# Mutating an antibody Fv against an Lrp/AsnC family regulator

The target is an Lrp/AsnC family transcriptional regulator from the TACK group.

Target sequence: MDEIDMKILKLLQEDSRISYTDLSGNVGISETAIRRRVKKLLDEGIITKFTIKIDPEKLGKGVTAFVGVDVGGEMGPVAGSELLNDPAISELYTVTGDFDLLIKVTCKDVKELERVIERVRSMDFTKTTKTHVVLRKLKDSPLEP

Starting Fv, numbered sequentially along each of VH and VL: VH: QVQLVQSGAEVKKPGSSVKVSCKASGYTFTNYGTHWVRQAPGQGLEWMGWISAKLDYTQYNEKFKGRVTITADKSTSTAYMELSSLRSEDTAVYYCARLGSDYVYWGQGTTVTVSS VL: DIQMTQSPSSLSASVGDRVTITCKASQNIDVDLAWYQQKPGKAPKSLISSANRLQSGVPSRFSGSGSGTDFTLTISSLQPEDFATYFCQQLEDLPWTFGQGTKVEIK

Computed backbone of the complex, before any changes:
């Protein structure tokens, strides 16, 4: 990974629809060299995928919460759990500190949030949960390469 | 039409500085970096450096680092190259250039003559 | 930096001759090579991009070949207007680097 790759990543994070012709012009190497570098970044997993950001509130999903989960036993059952397939759960992490898991929930309203929390509590591994409802997202910046 | 129009010829004394302008038209200036390349009489082409206004980034050929400054003015779509501490060996035609899809668009060149 | 070595440095030829100019890169540049024609007092003119792609308005007597490190520009039947200096440029990486040029002169 060199300085040219870093510039490609920066431009793609600002607008992933940028053409290889425009990348070539901005970075200063041929379009074929750009294609080769982007393919390499994908093959190496540095670029994981191309996707879009959607405003959840515009889709009627105006409630976001973070749920901390204290696991009462071994962490192995979490990896095979239904939580990985729950469409209201977009991010799920193992973390250090007072909780073992941190879950990001995006849903329509507080009633749906309650149902998601109850599903989490119903898992055999869940000891306790603690929910933090997001009031406002103040920053959402892409990773600086 | 992509066009790069450079400032006129200059005659300079050793130890002084020269600043060459390159006005771009026919494309979105900030989407393409501007490169500077020189050619001494009877010699090949030598890349001096470039600027990306979008990336807010400059890079210089190590040979010229410390003597060359490349800048851009987005409002006028103009790039500048300034070469300081001029020597007789700096007598050359200076080109601005822009990478197209697969080849380079060149300015018309600016002759800089350094003589006592 | 990628070094470009061009040969010959000059050649003498007659109208109608076949002219071949070679360019070698110090490392693999795939097909990221362009060829230019330059006449005295003029800016370089693009002839070929991507090693073998002829630019619009360039006569079909010009052709390019090669990939990796070895590249060739061919003029199949030299014309009076082809007496000029030719050079290659790699576009794989920065800094831009150029062959030293090949001066094609009338015999």
């Amino acid at each position: 990974m060199d300085e040219i790759d870093m510039k490609i990543l920066k431009l793609l994070q600002e607008d992933s629809r940028i053409s290889y012709t425009d990348l070539s012009g901005n970075v200063g190497i041929s379009e074929t060299a750009i294609r080769r570098r982007v393919k390499k970044l994908l093959d190496e997993g540095i670029i994981t995928k191309f996707t879009i950001k959607i405003d959840p509130e515009k889709l009627g999903k105006g409630v976001t919460a973070f749920v901390g989960v204290d696991v009462g036993g071994e962490m192995g059952p979490v990896a095979g759990s239904e939580l990985l397939n729950d469409p209201a759960i977009s991010e799920l992490y193992t973390v250090t500190g007072d909780f073992d898991l941190l879950i990001k929930v995006t849903c329509k309203d507080v009633k749906e949030l309650e149902r998601v929390i109850e599903r989490v509590r119903s898992m055999d591994f869940t000891k306790t949960t603690k929910t933090h409802v997001v009031l406002r997202k103040l920053k959402d910046s892409p990773l600086e390469p | 039409q992509v066009q790069l129009v450079q400032s006129g010829a200059e005659v300079k004394k050793p130890g002084s500085s020269v600043k060459v302008s390159c006005k771009a038209s026919g494309y979105t200036f900030t989407n393409y970096g501007t490169h500077w390349v020189r050619q001494a009489p009877g010699q090949g082409l030598e890349w001096m450096g470039w600027i990306s206004a979008k990336l807010d980034y400059t890079q210089y050929n190590e040979k010229f680092k410390g003597r060359v400054t490349i800048t851009a003015d987005k409002s006028t779509s103009t790039a500048y190259m300034e070469l300081s501490s001029l020597r007789s060996e700096d007598t050359a035609v200076y080109y601005c250039a822009r990478l197209g899809s697969d080849y380079v668009y060149w300015g018309q060149g600016t002759t800089v003559t350094v003589s006592s | 930096d990628i070094q470009m070595t061009q040969s010959p440095s000059s050649l003498s030829a007659s109208v109608g001759d076949r002219v071949t100019i070679t360019c070698k890169a110090s490392q693999n540049i795939d097909v990221d090579l362009a060829w230019y024609q330059q006449k005295p007092g003029k800016a370089p003119k693009s002839l070929i991009s991507s090693a073998n792609r002829l630019q619009s308005g360039v006569p079909s007597r010009f052709s390019g070949s090669g990939s990796g490190t070895d590249f060739t520009l061919t003029i199949s039947s030299l014309q009076p207007e082809d007496f000029a200096t030719y050079f290659c440029q790699q576009l794989e990486d920065l800094p831009w680097t150029f062959g030293q040029g090949t001066k094609v002169e009338i015999k």

Every structure and binding outcome here is a computed prediction, and none has been measured.

1. What happens with VH Thr30 to Pro in CDR-H1 and VH Ser52 to Ala in CDR-H2? The modelled interaction stays about the same, so the starting design remains the running best. Both positions only brush target Asn26, before and after, which suggests that neither hydroxyl contributes much here.

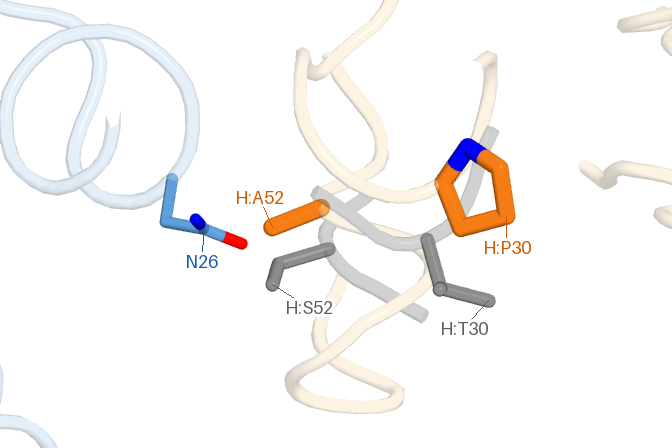
VH Thr30 to Pro and Ser52 to Ala beside target Asn26, with old side chains gray, new ones orange and target residues blue. Throughout, dashed lines are the polar contacts of just the one model drawn; the text follows the consensus of the predictions, so the two can differ.

2. How does the CDR-L3 pair VL Leu91 to Ser and VL Leu94 to Glu fare? The modelled interaction gets much weaker, and the mutant is dropped. VL Leu91 had rested on target Ser30, backbone hydrogen-bonded to backbone, while VL Leu94 grazed target Ile4 and Val27 to Ile29. No reliable pose emerges, perhaps because polar replacements suit this largely nonpolar patch poorly.

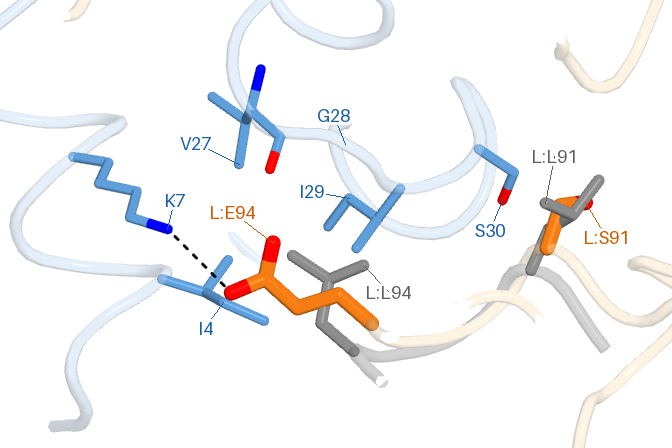
VL Leu91 to Ser and Leu94 to Glu near target Ile4 and Val27 to Ser30.

3. What about VH Asp102 to Phe in CDR-H3, with VL Leu91 to Val? This gives a weaker modelled interaction and is discarded. The phenylalanine removes a negative charge near target Glu31 but finds no lasting contact, and the valine keeps the leucine's packing and backbone bond with target Ser30. These contacts do not explain the decline.

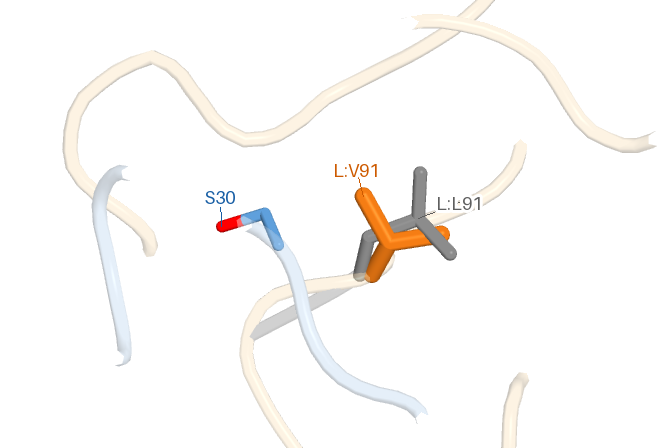
VL Leu91 to Val beside target Ser30.

4. What follows from VH Thr30 to Tyr and, in CDR-L3, VL Asp93 to Met? The modelled interaction is essentially unchanged, as is the running best. The tyrosine still only skims target Asn26. The methionine gives up a salt bridge to target Arg37 for glancing contacts, so that bridge appears dispensable, although new packing by VH Lys54 and VL Leu94 may compensate.

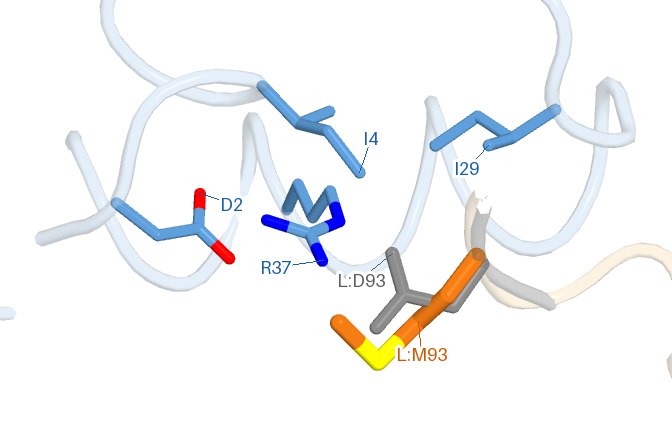
VL Asp93 to Met among target Asp2, Ile4, Ile29 and Arg37.

5. What is the effect of VH Tyr57 to Gly in CDR-H2, with VL Leu94 to Ile? The modelled interaction holds roughly level, and neither mutation is kept. Glycine forfeits the tyrosine's hydrogen bonds to target Glu3 and Lys7, and VL Asp93 loses its salt bridge. The isoleucine settles against target Gly28, and VH Ser52 and Lys54 gain hydrogen bonds to target Asn26, possibly balancing the losses.

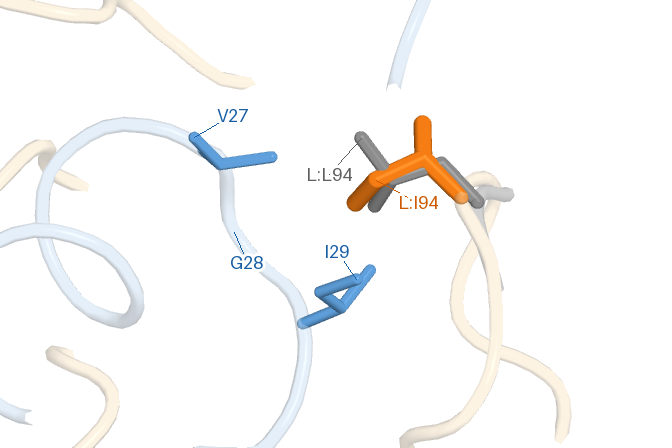
VL Leu94 to Ile beside target Val27, Gly28 and Ile29.

6. How do VH Leu55 to Lys in CDR-H2 and VH Ser101 to Asn in CDR-H3 perform? The modelled interaction weakens sharply, so both are rejected. VH Leu55 had lain against target Lys7, Lys10 and Leu11, whereas VH Ser101 made only faint contacts. The mutant has no dependable pose. Exchanging a nonpolar contact for a charge is a plausible cause, but the mutations cannot be separated.

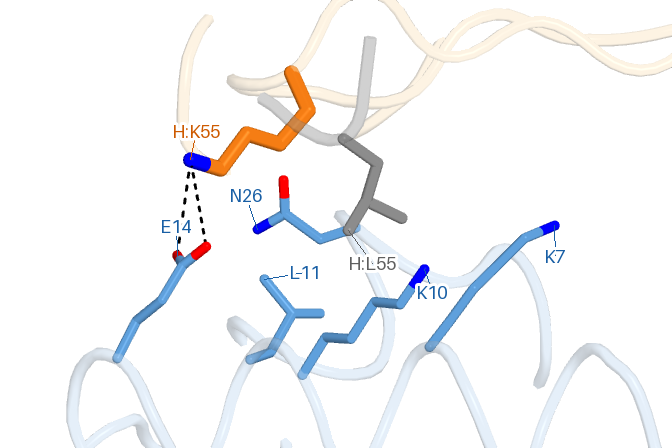
VH Leu55 to Lys near target Lys7, Lys10, Leu11 and Glu14.

7. What comes of VH Gly100 to Gln in CDR-H3 and VL Leu94 to Asn? The result is a weaker modelled interaction, and the running best stands. The glutamine grazes target Thr21 where the glycine grazed Ser24, and the asparagine keeps the leucine's light contacts. Lost loop flexibility or an amide beside nonpolar residues could be responsible, but the contacts offer no clear answer.

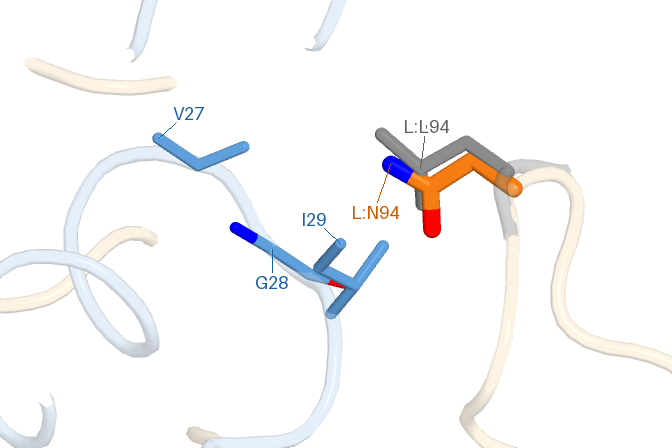
VL Leu94 to Asn beside target Val27, Gly28 and Ile29.

8. What do VH Leu55 to Ile and, in CDR-H3, VH Leu99 to Val do? They weaken the modelled interaction and are set aside. The isoleucine keeps target Lys7 and Leu11 but loses Lys10, while the shorter valine keeps target Gly28 but loses Ile29. Hydrogen bonds from VH Tyr32 to target Asp22 and VH Tyr57 to target Lys7 also vanish. Shape seems to matter as well as hydrophobicity.

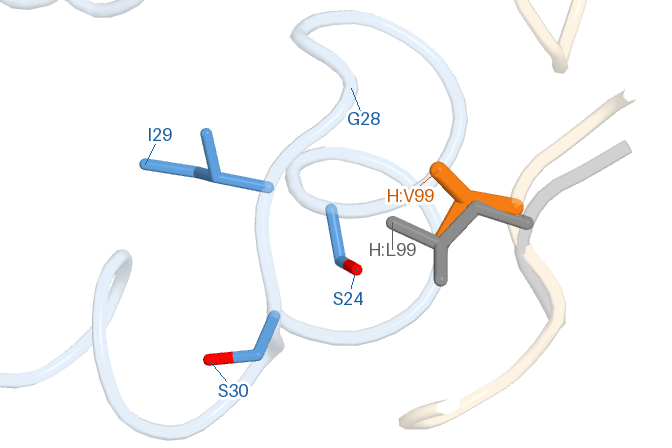
VH Leu99 to Val near target Ser24, Gly28, Ile29 and Ser30.

9. Where does the CDR-H1 pair VH Thr30 to Ile and VH Gly33 to Asp lead? The modelled interaction gets weaker, and the pair is not retained. The isoleucine remains marginal. The aspartate trades the glycine's backbone hydrogen bond with target Gly25 for a salt bridge to target Lys7, and VH Trp50 comes away from target Asn26 and Val27. An added side chain may disturb this close fit.

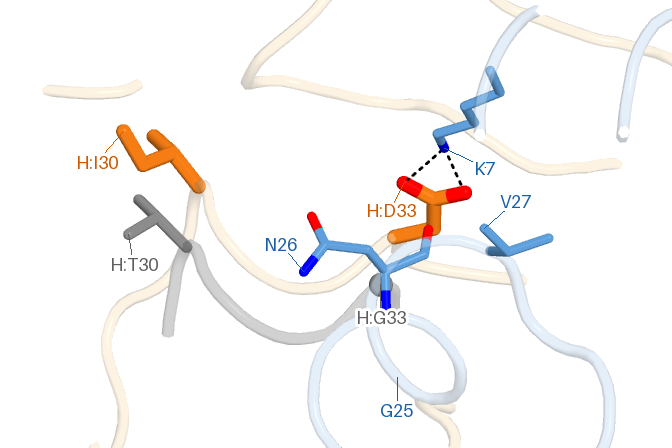
VH Gly33 to Asp and Thr30 to Ile near target Lys7, Gly25, Asn26 and Val27.

10. What happens with VL Asp32 to Leu in CDR-L1 and VL Leu91 to Asn? A far weaker modelled interaction rules this mutant out. VL Asp32 had hydrogen-bonded to target Ser30 and formed a salt bridge with target Arg36, and a leucine side chain can do neither. VL Leu91 also bordered target Ser30, so either mutation could account for the lack of a credible pose.

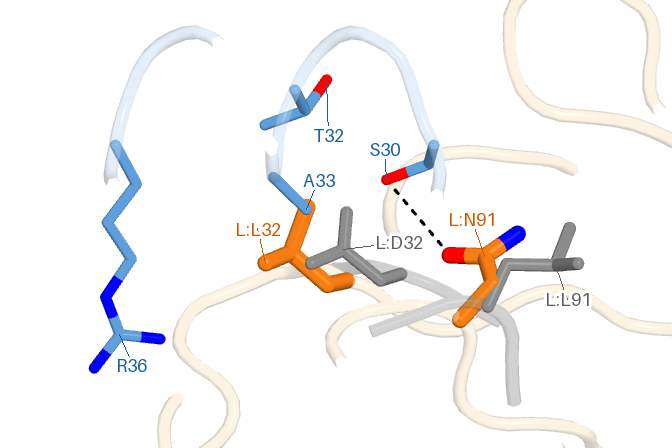
VL Asp32 to Leu and Leu91 to Asn near target Ser30, Thr32, Ala33 and Arg36.

11. How about VH Tyr32 to Ser in CDR-H1 and VL Glu92 to Asp in CDR-L3? The modelled interaction gets stronger, and this mutant becomes the running best. The serine gives up the tyrosine's hydrogen bond to target Asp22 but stays against Gly25, and the aspartate preserves the salt bridge to target Arg36. VH Asn31 now meets target Asp22, VH Trp50 reaches target Gly28, and VH Ser52 bonds to the target Asn26 backbone. Smaller side chains may let the loops sit closer, though neither mutation is tested alone.

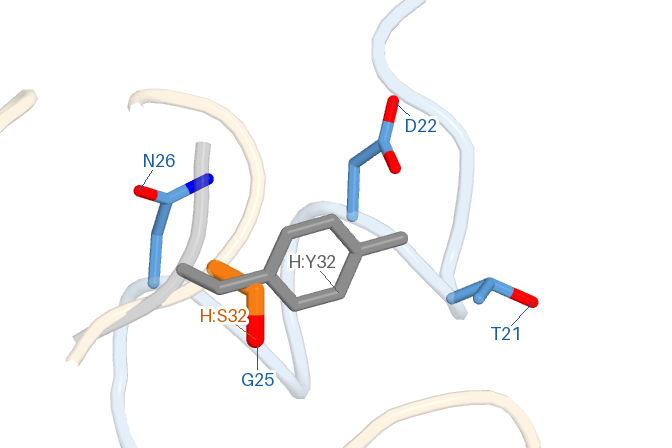
VH Tyr32 to Ser near target Thr21, Asp22, Gly25 and Asn26.

12. What is the result of VH Trp50 to Met and VH Gln59 to Trp, both in CDR-H2? The modelled interaction strengthens, and both are carried into the running best. The methionine touches only target Val27, where the old ring spanned Asn26 to Gly28. The new tryptophan covers target Glu3 and Ile4, whereas the glutamine had no stable contact, and VL Leu94 also meets target Ile4. Burying this helix surface may outweigh the losses, though the credit belongs to the pair.

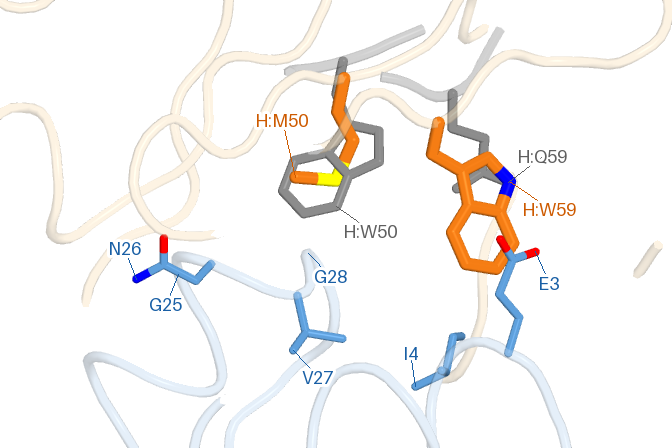
VH Trp50 to Met and Gln59 to Trp near target Glu3, Ile4 and Gly25 to Gly28.

13. How does VH Leu55 to Lys fare alongside VL Trp96 to His in CDR-L3? The modelled interaction becomes much weaker, and the mutant is discarded. The histidine keeps the hydrogen bond to the target Gly28 backbone and adds contact with Ile29. The lysine leaves target Lys7, Lys10 and Leu11 for a salt bridge with Glu14, while VH Ser32, Met50 and Lys54 lose packing. The new bridge appears a poor substitute for that fit.

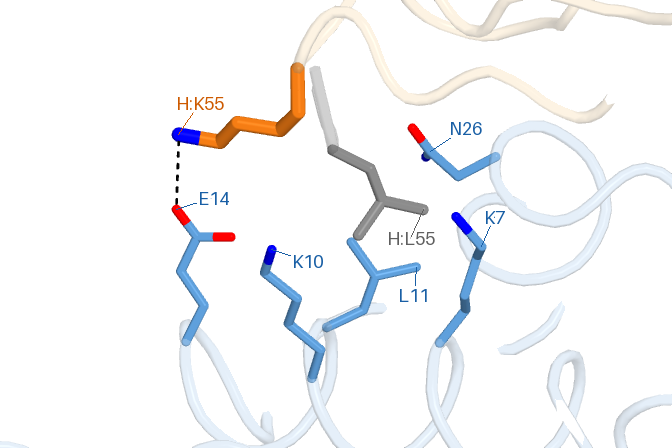
VH Leu55 to Lys among target Lys7, Lys10, Leu11 and Glu14.

14. What about VH Ser52 to Pro with VL Asp32 to Leu? The modelled interaction is greatly weakened, leaving the running best in place. The proline rests on target Asn26 without the serine's hydrogen bond, although neighbouring VH backbone forms new ones. The leucine touches target Thr32 and Ala33 but loses the aspartate's bonds to target Ser30, Thr32 and Arg36, suggesting that nonpolar contact cannot replace them.

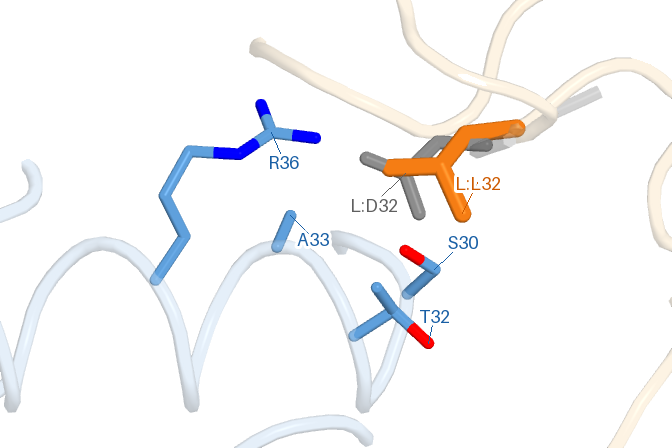
VL Asp32 to Leu near target Ser30, Thr32, Ala33 and Arg36.

15. What do VH Asn31 to Gln and VH Gly33 to Asp bring to CDR-H1? They make the modelled interaction far weaker and are dropped. The glutamine keeps the backbone bond to target Asn26 but leaves Asp22. The aspartate again pairs with target Lys7, this time retaining the bond to Gly25, yet VH Met50, Ser52 and Lys54 lose contacts with target Val27 or Asn26. Both mutants with this aspartate loosen CDR-H2 there, which hints at crowding.

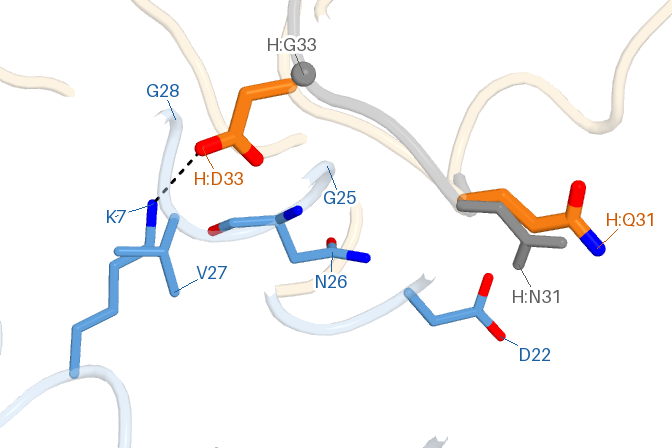
VH Gly33 to Asp and Asn31 to Gln near target Lys7, Asp22, Gly25 and Asn26.

16. What follows from VH Leu55 to Asp and VL Asp32 to Trp? The modelled interaction falls off steeply, and neither is adopted. One mutation puts a charge where leucine lay on target Leu11, and the other puts a bulky ring where aspartate engaged target Ser30, Thr32 and Arg36. No trustworthy pose remains to show which matters more.

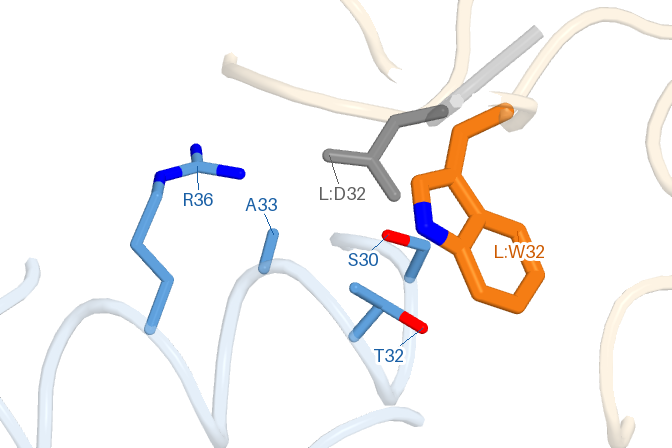
VL Asp32 to Trp near target Ser30, Thr32, Ala33 and Arg36.

The best design overall is mutant 12, which combines VH Tyr32 to Ser, VH Trp50 to Met, VH Gln59 to Trp and VL Glu92 to Asp. Its modelled interaction is much stronger than the starting design's, and its interface is predicted with moderate confidence.

Final sequence: VH: QVQLVQSGAEVKKPGSSVKVSCKASGYTFTNSGTHWVRQAPGQGLEWMGMISAKLDYTWYNEKFKGRVTITADKSTSTAYMELSSLRSEDTAVYYCARLGSDYVYWGQGTTVTVSS VL: DIQMTQSPSSLSASVGDRVTITCKASQNIDVDLAWYQQKPGKAPKSLISSANRLQSGVPSRFSGSGSGTDFTLTISSLQPEDFATYFCQQLDDLPWTFGQGTKVEIK

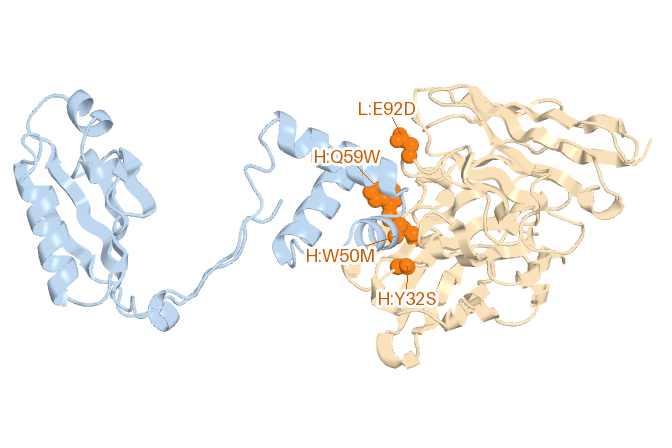
The final complex, with the target pale blue, the binder pale orange and side chains that differ from the start as orange spheres.

What does this target want from a binder? Since every mutation came with a partner, preferences at single positions are inferences. Along the target helix from Glu3 to Leu11, the predictions favor nonpolar cover: leucine at VH 55, and tryptophan at VH 59 paired with methionine at VH 50. Around target Gly25 to Ile29, they favor a close fit, with small VH Ser32 and Gly33, leucine at VH 99, a nonpolar residue at VL 94 and hydrogen bonds to the target backbone. At target Ser30 and Arg36, they favor VL Leu91 and acidic side chains, especially VL Asp32, supported by VL Asp30 and Asp92.

VH Thr30, VH Tyr57 and VL Asp93 look more open to change. The predictions argue against a charge at VH 55, aspartate at VH 33, a polar residue at VL 91, a hydrophobic one at VL 32, and any new salt bridge that costs existing packing.